# Side-chain changes in a minibinder against a TetR family regulator

The target is a putative TetR family transcriptional regulator from Caenibius.

Target sequence: MSTSSDNTIAPMGRQAQKSLRTRERLIESTITLIRQGGLAAASAKRIADGAGMTWGAAQHHFGSKEQILEAIVARSHESFVSRFADMDASPPVEERIESFLTRMWAHYRSEAYLATIEIIMADRGPEQENIRLTAFEWPNPDHVEMMTRIFGDRGVSPEELLEALIFVHCLLTGLAIQELLENDTGRLEGHLRRCQRMLASILQAEG

Starting binder sequence: SSDLENSKEAQKILRKAYKKLKKIIKKNKKDPSKGLEEAFDYIVKVYEENPDKITIRQVTALVLVANILYYREARKLSR

Backbone model:
């Protein structure tokens, strides 16, 4: 006696949730494999096994392993801005720089971002160029809005603010690569000082 | 800013910097992390000494080069 709308909504809603969770499991399986054994350890079969399915079943959600790798890179970009949602221009600029860099580093030391580094830096031939182009796609209006909210009082153009963000991104990626390959991260303070010097110069702050 | 990116002086500065980054990384093959840190120190200095001649985007390109050079050397040692 239930209406057809109730039955239709329940199966479709449950199928959509299941599909989203399946995609998340495939992504997390891939990140885990990369972090444990590098990109080479993340074969299509191992990815699917780690997600509890066959590769044939996984292909209904991602047409190829490369699509999973691209999704990992894209997801890293999408979550970034939310880390800064409560920052604004109220504190002294030197304090804003320090807080900004601390939040930046929290992003770059995550397991998801470290997997992204391995994906970007892989020497896999022509297909790898497309992944690198995707990884460096800028500008994003959300990034410009974020940087303007935090540092817009400094008389620096929105374009220069975005370029400052990209500089910090690239330099902290170097620190993340050191963590990835050498397991000794006693270099954090040095890299943060380099970012601070550059930001102080750009933002016209006493450094 | 696009005018600064295309200037002959900017290109001369960047070509010199690229060659220097290769030398820094090459001389530090036994300690690639030291090489990367020296490269970044040099890159920041290049910008500080030439703020009207090169752009932040151009400086960032040097950082990317240093990261790639470092990764290739450090990967050899981690094997």
């Amino acid at each position: 006696m239930s209406t057809s709308s109730d039955n239709t909504i329940a199966p479709m809603g449950r199928q959509a949730q299941k599909s989203l969770r399946t995609r998340e499991r495939l992504i997390e399986s891939t990140i885990t494999l990369i972090r444990q054994g590098g990109l080479a350890a993340a074969s299509a079969k191992r990815i699917a096994d780690g997600a509890g399915m066959t590769w044939g079943a996984a292909q209904h959600h991602f047409g190829s392993k490369e699509q999973i790798l691209e999704a990992i890179v894209a997801r890293s970009h999408e979550s970034f801005v939310s880390r800064f949602a409560d920052m604004d221009a109220s504190p002294p600029v030197e304090e804003r720089i320090e807080s900004f860099l601390t939040r930046m580093w929290a992003h770059y030391r995550s397991e998801a971002y470290l997997a992204t580094i391995e994906i970007i830096m892989a020497d896999r031939g022509p297909e790898q160029e497309n992944i690198r182009l995707t990884a460096f796609e800028w500008p994003n209006p959300d990034h410009v809005e974020m940087m303007t909210r935090i540092f817009g009082d400094r008389g620096v153009s929105p374009e220069e603010l975005l370029e400052a963000l990209i500089f910090v991104h690239c330099l902290l990626t170097g620190l993340a690569i050191q963590e990835l390959l050498e397991n000794d991260t006693g270099r954090l303070e040095g890299h943060l000082r380099r970012c601070q010097r550059m930001l102080a110069s750009i933002l016209q702050a006493e450094g | 800013s696009s005018d600064l990116e295309n200037s002959k002086e900017a290109q001369k500065i960047l070509r010199k910097a690229y060659k220097k980054l290769k030398k820094i990384i090459k001389k530090n093959k036994k300690d690639p992390s030291k090489g990367l840190e020296e490269a970044f120190d040099y890159i920041v200095k290049v910008y500080e000494e030439n703020p009207d001649k090169i752009t932040i985007r151009q400086v960032t390109a040097l950082v990317l080069v240093a990261n790639i050079l470092y990764y290739r050397e450090a990967r050899k040692l981690s094997r």

All structures and outcomes here are computed predictions, and none has been checked by experiment.

1. The starting design is the first template, and the change is p.Thr60Leu, in binder helix 3. Thr60 rests against the target's Ile166, Phe167 and Cys170. Incorporating p.Thr60Leu is predicted to reduce affinity greatly. The variant has no reliably modelled binding position, so its contacts cannot be read. Leucine suits nonpolar surroundings in principle, but it reaches farther than threonine, and the likely problem is a lack of room. The template keeps Thr60.

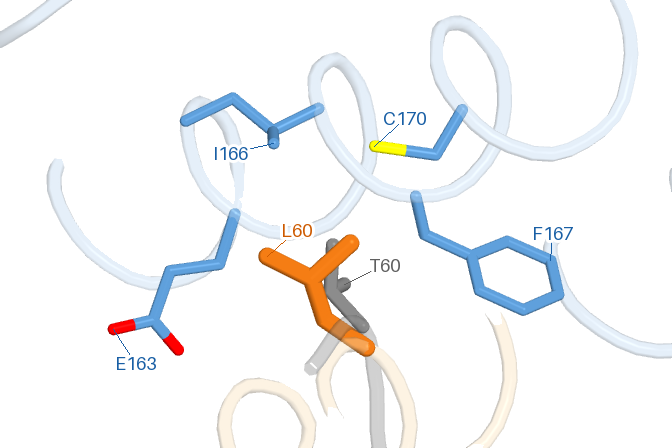
The p.Thr60Leu site beside target Glu163, Ile166, Phe167 and Cys170, with the old side chain in gray, the new one in orange and target residues in blue. Only one of the repeated predictions is pictured each time, with dashes for its possible hydrogen bonds; the text counts only contacts that most of the models share.

2. Two changes come together, p.Phe40Tyr and p.Pro51Lys. Phe40, in binder helix 2, lies against target Leu171 and His191, while Pro51, in the following loop, makes no lasting contact with the target. Taken as a pair, these changes may well make the binder hold far more tightly than the template, according to the prediction. Tyr40 keeps the ring contacts, also touches target Arg194, and forms a hydrogen bond to the backbone of Leu171. Lys51 forms a hydrogen bond to target Ser201. Each adds a polar link without giving up an existing contact at its position, so either or both could explain the gain. The double variant becomes the template.

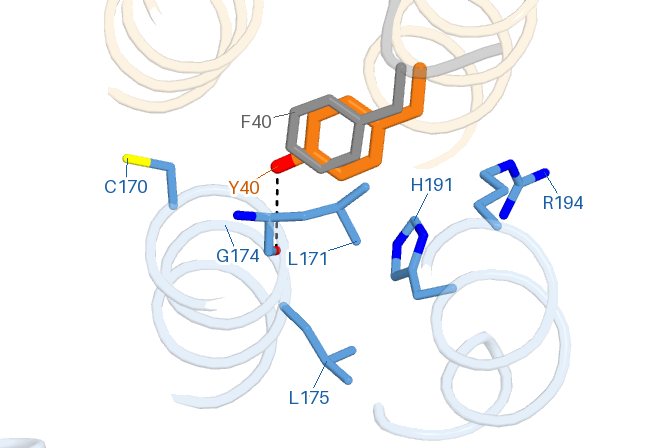
The p.Phe40Tyr site among target residues including Leu171, His191 and Arg194.

3. The change is p.Ser33Glu, in binder helix 2. Ser33 forms hydrogen bonds to target Gln178 and Glu182 and sits against Arg187. In the model, p.Ser33Glu weakens binding severely, and no dependable bound arrangement emerges. A plausible cause is charge: a hydroxyl that can donate a hydrogen bond gives way to a carboxylate, close to the target's acidic Glu182 and Asp184. Ser33 stays.

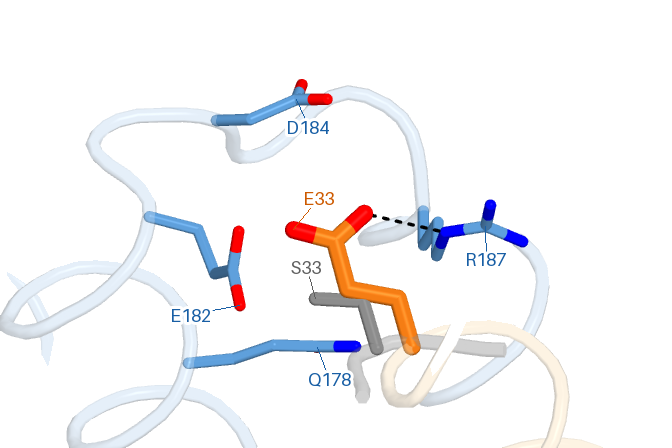
The p.Ser33Glu site with target Gln178, Glu182, Asp184 and Arg187.

4. This round combines p.Leu36Gln in binder helix 2 with p.Asn67Ser in helix 3. Leu36 covers target Gly174, and Asn67 forms a hydrogen bond to the backbone of target Cys170. Judged against the template, the variant's predicted hold on the target is looser. Gln36 finds a hydrogen bond to the Gly174 backbone, but the shorter Ser67 only grazes Cys170 and Gly174. Nearby, binder Ser33 trades its hydrogen bond to target Gln178 for one to Arg187. The cost may come from losing leucine's nonpolar cover, asparagine's reach, or both. Neither change is kept.

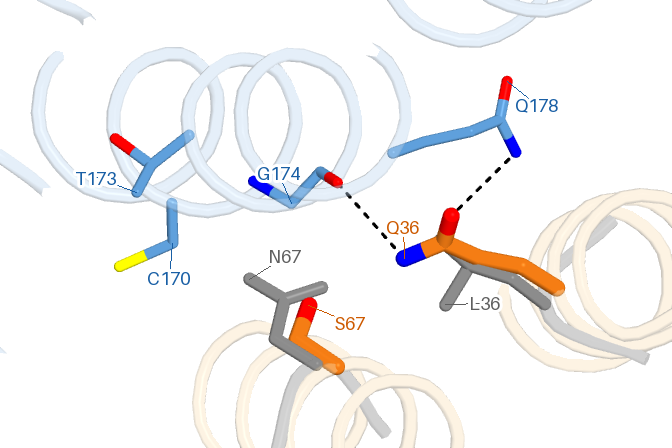
The p.Leu36Gln and p.Asn67Ser sites with target Cys170, Thr173, Gly174 and Gln178.

5. The change is p.Tyr70Lys, in binder helix 3. Tyr70 lies across target Ile177, Gln178 and Glu182, and also forms a hydrogen bond to Glu182. The computed outcome of p.Tyr70Lys is a less stable complex. Lys70 makes a salt bridge with Glu182 and still touches Gln178, but the contact with Ile177 is gone. A flexible chain ending in a charge seems a poor substitute for a broad ring that offers both packing and a hydrogen bond. The template retains Tyr70.

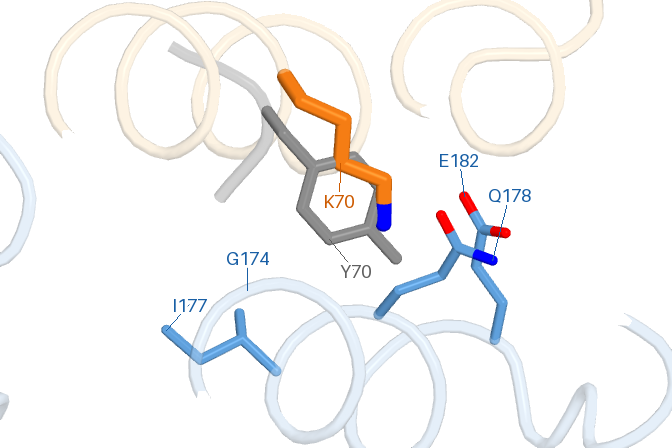
The p.Tyr70Lys site next to target Ile177, Gln178 and Glu182.

6. The change is p.Ser33Lys, replacing the binder serine that bonds to target Gln178 and Glu182. According to the prediction, this variant binds about as well as the template. Lys33 runs along target Gln178, Glu182, Asp184 and Arg187, forming a salt bridge with Asp184 and a backbone hydrogen bond with Glu182. Elsewhere, binder Arg75 pairs with target Glu118, while binder Asp31 loses its salt bridge to target Arg187 and ends up near the like-charged Glu182. Gains and losses may cancel. Since a long side chain is tolerated here, charge looks a better explanation than size for round 3. The change is not adopted.

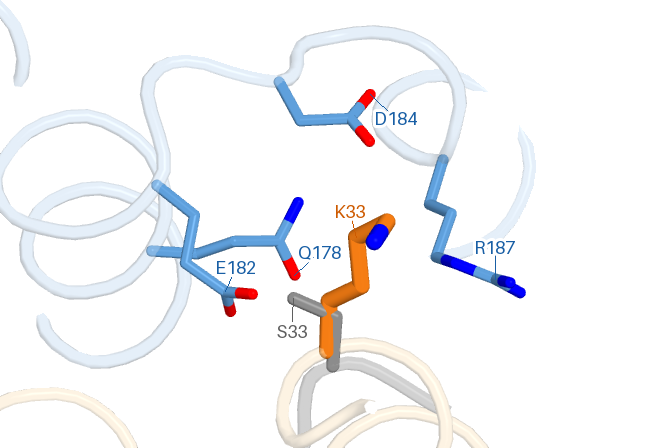
The p.Ser33Lys site with target Gln178, Glu182, Asp184 and Arg187.

7. The change is p.Tyr40Trp. Binder Tyr40 contacts target Leu171, His191 and Arg194, with a hydrogen bond to the Leu171 backbone. Incorporating p.Tyr40Trp is expected to reduce affinity. Trp40 still meets Leu171 and His191 and extends to target Gly174 and Leu175, but it loses the hydrogen bond and the Arg194 contact. Binder Val44 also comes away from target Arg197. The larger ring may fit this space less well and disturb the seating of helix 2. Tyr40 remains.

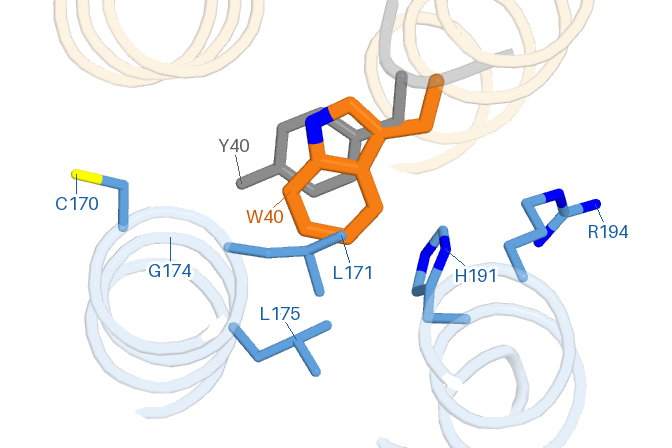
The p.Tyr40Trp site among target Leu171, Gly174, Leu175, His191 and Arg194.

8. The change is p.Tyr40Ser, which keeps a hydroxyl but removes the binder ring lying against target Leu171, His191 and Arg194. Taken alone, the p.Tyr40Ser variant may well bind less tightly than the template, the model suggests. Ser40 scarcely reaches those residues, and binder Val44 and Arg57 lose their packing against target Arg197 and Glu163, respectively. Together with round 7, this implies that the site needs filling and that tyrosine is about the right size. The template is unchanged.

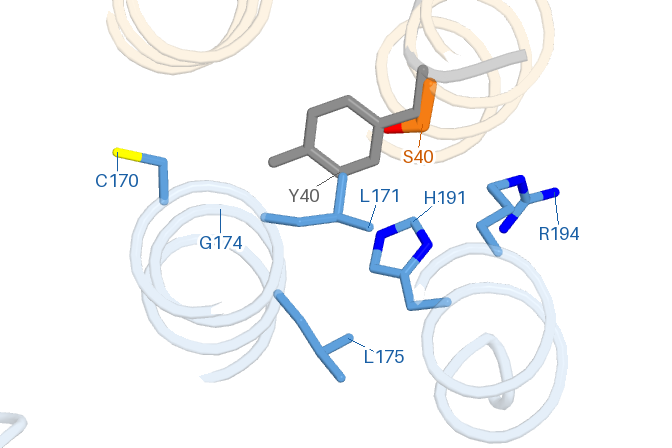
The p.Tyr40Ser site facing target Leu171, His191 and Arg194.

9. The change is p.Glu37Gln, in binder helix 2. Glu37 forms a salt bridge with target Arg187 and leans on Arg194. In the prediction, p.Glu37Gln weakens binding. Gln37 touches both arginines and forms a hydrogen bond to Arg187, but it cannot make a salt bridge. Binder Tyr40, Val44 and Arg57 also lose some packing. Because glutamine and glutamate have nearly the same shape, the negative charge is probably what this basic part of the target favors. Glu37 is retained.

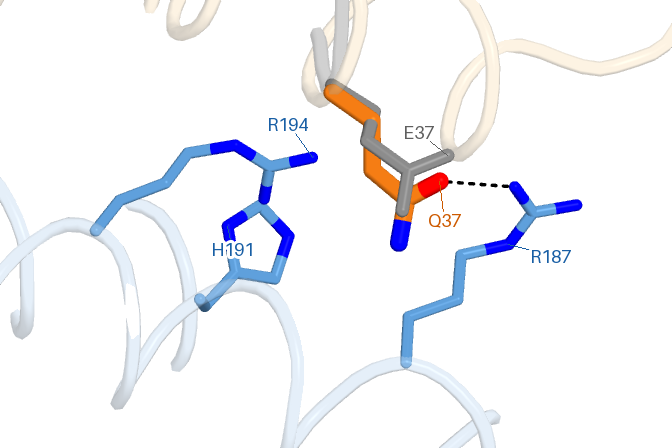
The p.Glu37Gln site with target Arg187, His191 and Arg194.

10. The change is p.Val63Phe, in binder helix 3. Val63 nestles among target Phe167, Cys170 and Leu171. Judged against the template, the p.Val63Phe variant's modelled grip is looser. Phe63 touches Phe167 and Leu171 but no longer Cys170. Binder Asn67 gains contact with target Gly174, while binder Ser33 loses its hydrogen bond to target Gln178 and its contact with Arg187. Both side chains are nonpolar, so the likely difficulty is bulk, with the ring nudging the binder out of its close fit. Val63 stays.

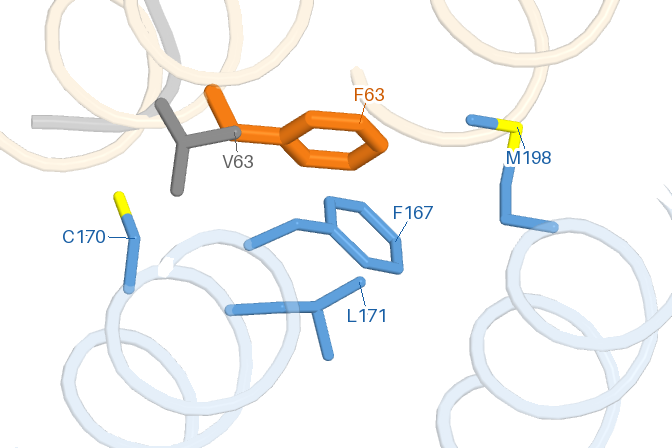
The p.Val63Phe site beside target Phe167, Cys170, Leu171 and Met198.

11. The change is p.Thr60Lys, at the binder threonine that rests on target Ile166, Phe167 and Cys170. The predicted outcome of p.Thr60Lys is a strongly destabilized complex. Lys60 keeps these neighbors and adds a salt bridge to target Glu163, while binder Asp31 comes close to the like-charged target Glu182. The contacts alone do not explain so large a loss. Burying part of a charged side chain may be costly, but leucine also fares badly here, so limited space is the simplest shared explanation. The template keeps Thr60.

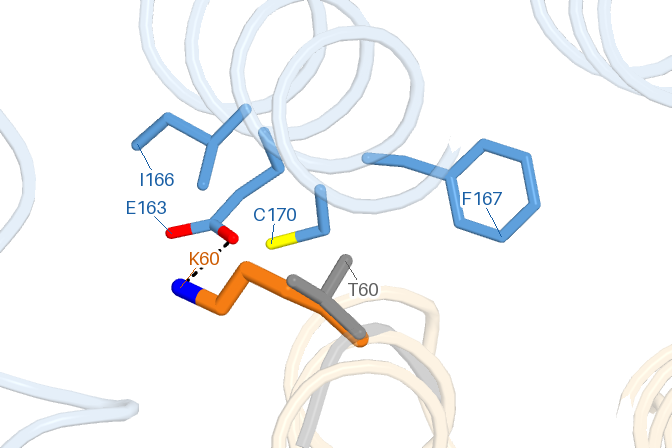
The p.Thr60Lys site with target Glu163, Ile166, Phe167 and Cys170.

12. The change is p.Ala74Tyr, toward the end of binder helix 3, where Ala74 touches target Leu181. According to the prediction, the p.Ala74Tyr variant binds much as the template does. Tyr74 lies against target Leu181 and Glu182 and forms a hydrogen bond to the Leu181 backbone. This edge of the interface appears to have room for a ring, though contacts exposed to water may add little. The change is not carried forward.

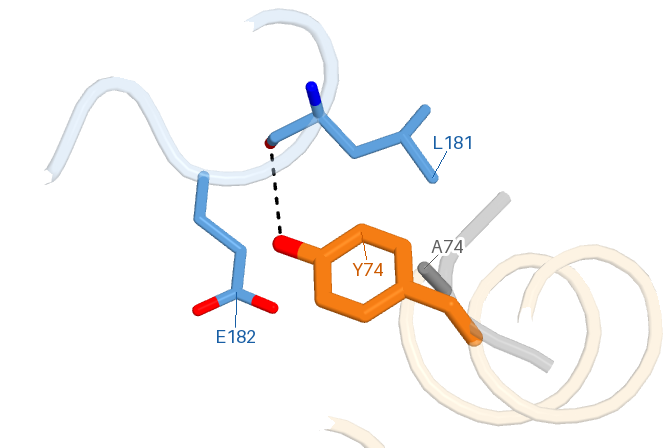
The p.Ala74Tyr site next to target Leu181 and Glu182.

13. The change is p.Asp41Glu, in binder helix 2. Asp41 forms a salt bridge with target Arg194. Incorporating p.Asp41Glu is predicted to boost affinity. Glu41 lies along Arg194 and forms salt bridges with both it and target Arg197. The extra methylene group probably lets the same charge reach both arginines. Binder Tyr40 loses its contact with Arg194, as it does in several variants that fare the same or worse, so that contact is a poor guide to the outcome. This variant becomes the template.

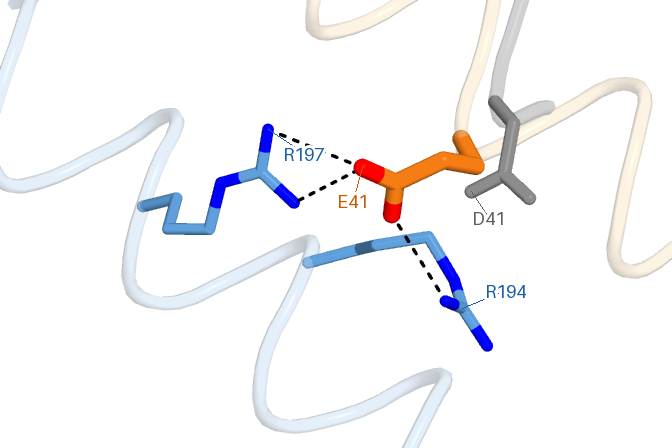
The p.Asp41Glu site with target Arg194 and Arg197.

14. The change is p.Tyr47Leu, late in binder helix 2. Tyr47 covers target Met198, Ser201 and Ile202. In the model, p.Tyr47Leu has no clear effect on binding. Leu47 keeps Met198 and Ser201 but loses Ile202, and a smaller nonpolar side chain seems to cover enough of this patch. The hydrogen bonds from binder Tyr40 to target Leu171 and from binder Lys51 to target Ser201 also disappear, which cautions against crediting either bond alone for round 2. Tyr47 remains in the template.

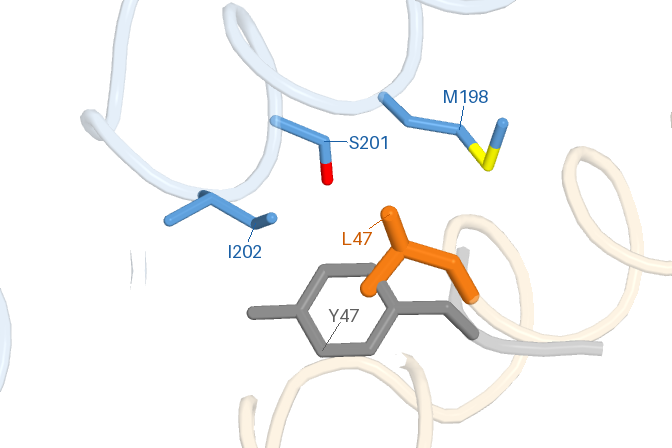
The p.Tyr47Leu site against target Met198, Ser201 and Ile202.

15. This round pairs p.Arg75Lys, in binder helix 3, with p.Ser78Leu, in the tail beyond it. Both original residues only brush target Leu181. Judged against the template, the variant's predicted hold is neither firmer nor looser. Lys75 stays marginal, and Leu78 settles against Leu181 while binder Ala74 loses contact with it. One nonpolar contact seems simply to replace another. Neither change is kept.

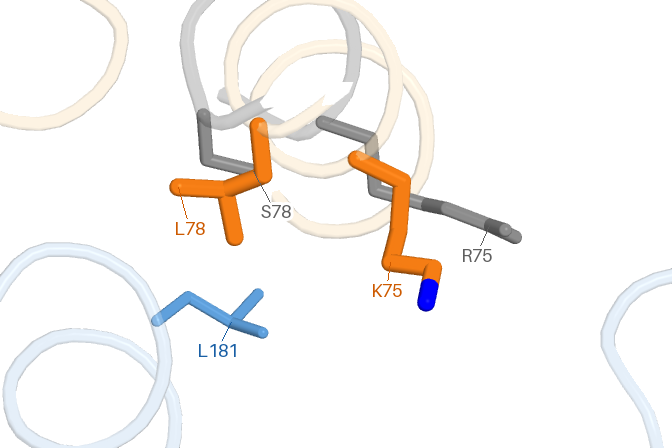
The p.Arg75Lys and p.Ser78Leu sites near target Leu181.

The best design overall is the template from round 13, carrying p.Phe40Tyr, p.Asp41Glu and p.Pro51Lys. Its interface is modelled with confidence, and it is predicted to bind far better than the starting design.

Final binder sequence: SSDLENSKEAQKILRKAYKKLKKIIKKNKKDPSKGLEEAYEYIVKVYEENKDKITIRQVTALVLVANILYYREARKLSR

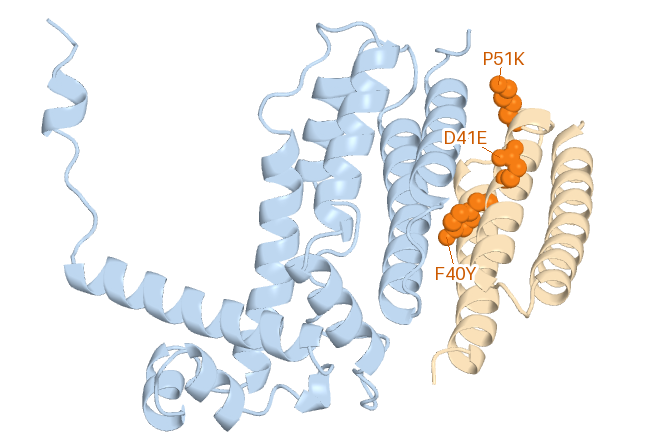
The whole final complex, with the target in pale blue, the binder in pale orange and the side chains that differ from the start as orange spheres.

The predictions favor a binder that meets the target's nonpolar patch around Phe167, Cys170 and Leu171 with compact side chains, Thr60 and Val63, and flanks it with tyrosines. Binder Tyr40 suits the space by target Leu171 and His191 better than tryptophan or serine, and binder Tyr70 suits target Gln178 and Glu182 better than lysine. Along helix 2, the predictions favor glutamates at positions 37 and 41, facing target Arg187, Arg194 and Arg197. Binder Leu36 and Asn67 are worth keeping, and so is Lys51, although each is tested only as part of a pair.

Binder positions 47, 74, 75 and 78 tolerate the changes tried, and position 33 accepts serine or lysine. The predictions argue most strongly against longer side chains at 60 and a negative charge at 33, and also against bulk at 63 and loss of charge at 37. On this target, a new salt bridge or hydrogen bond appears to help only when the surrounding fit and charge balance are preserved.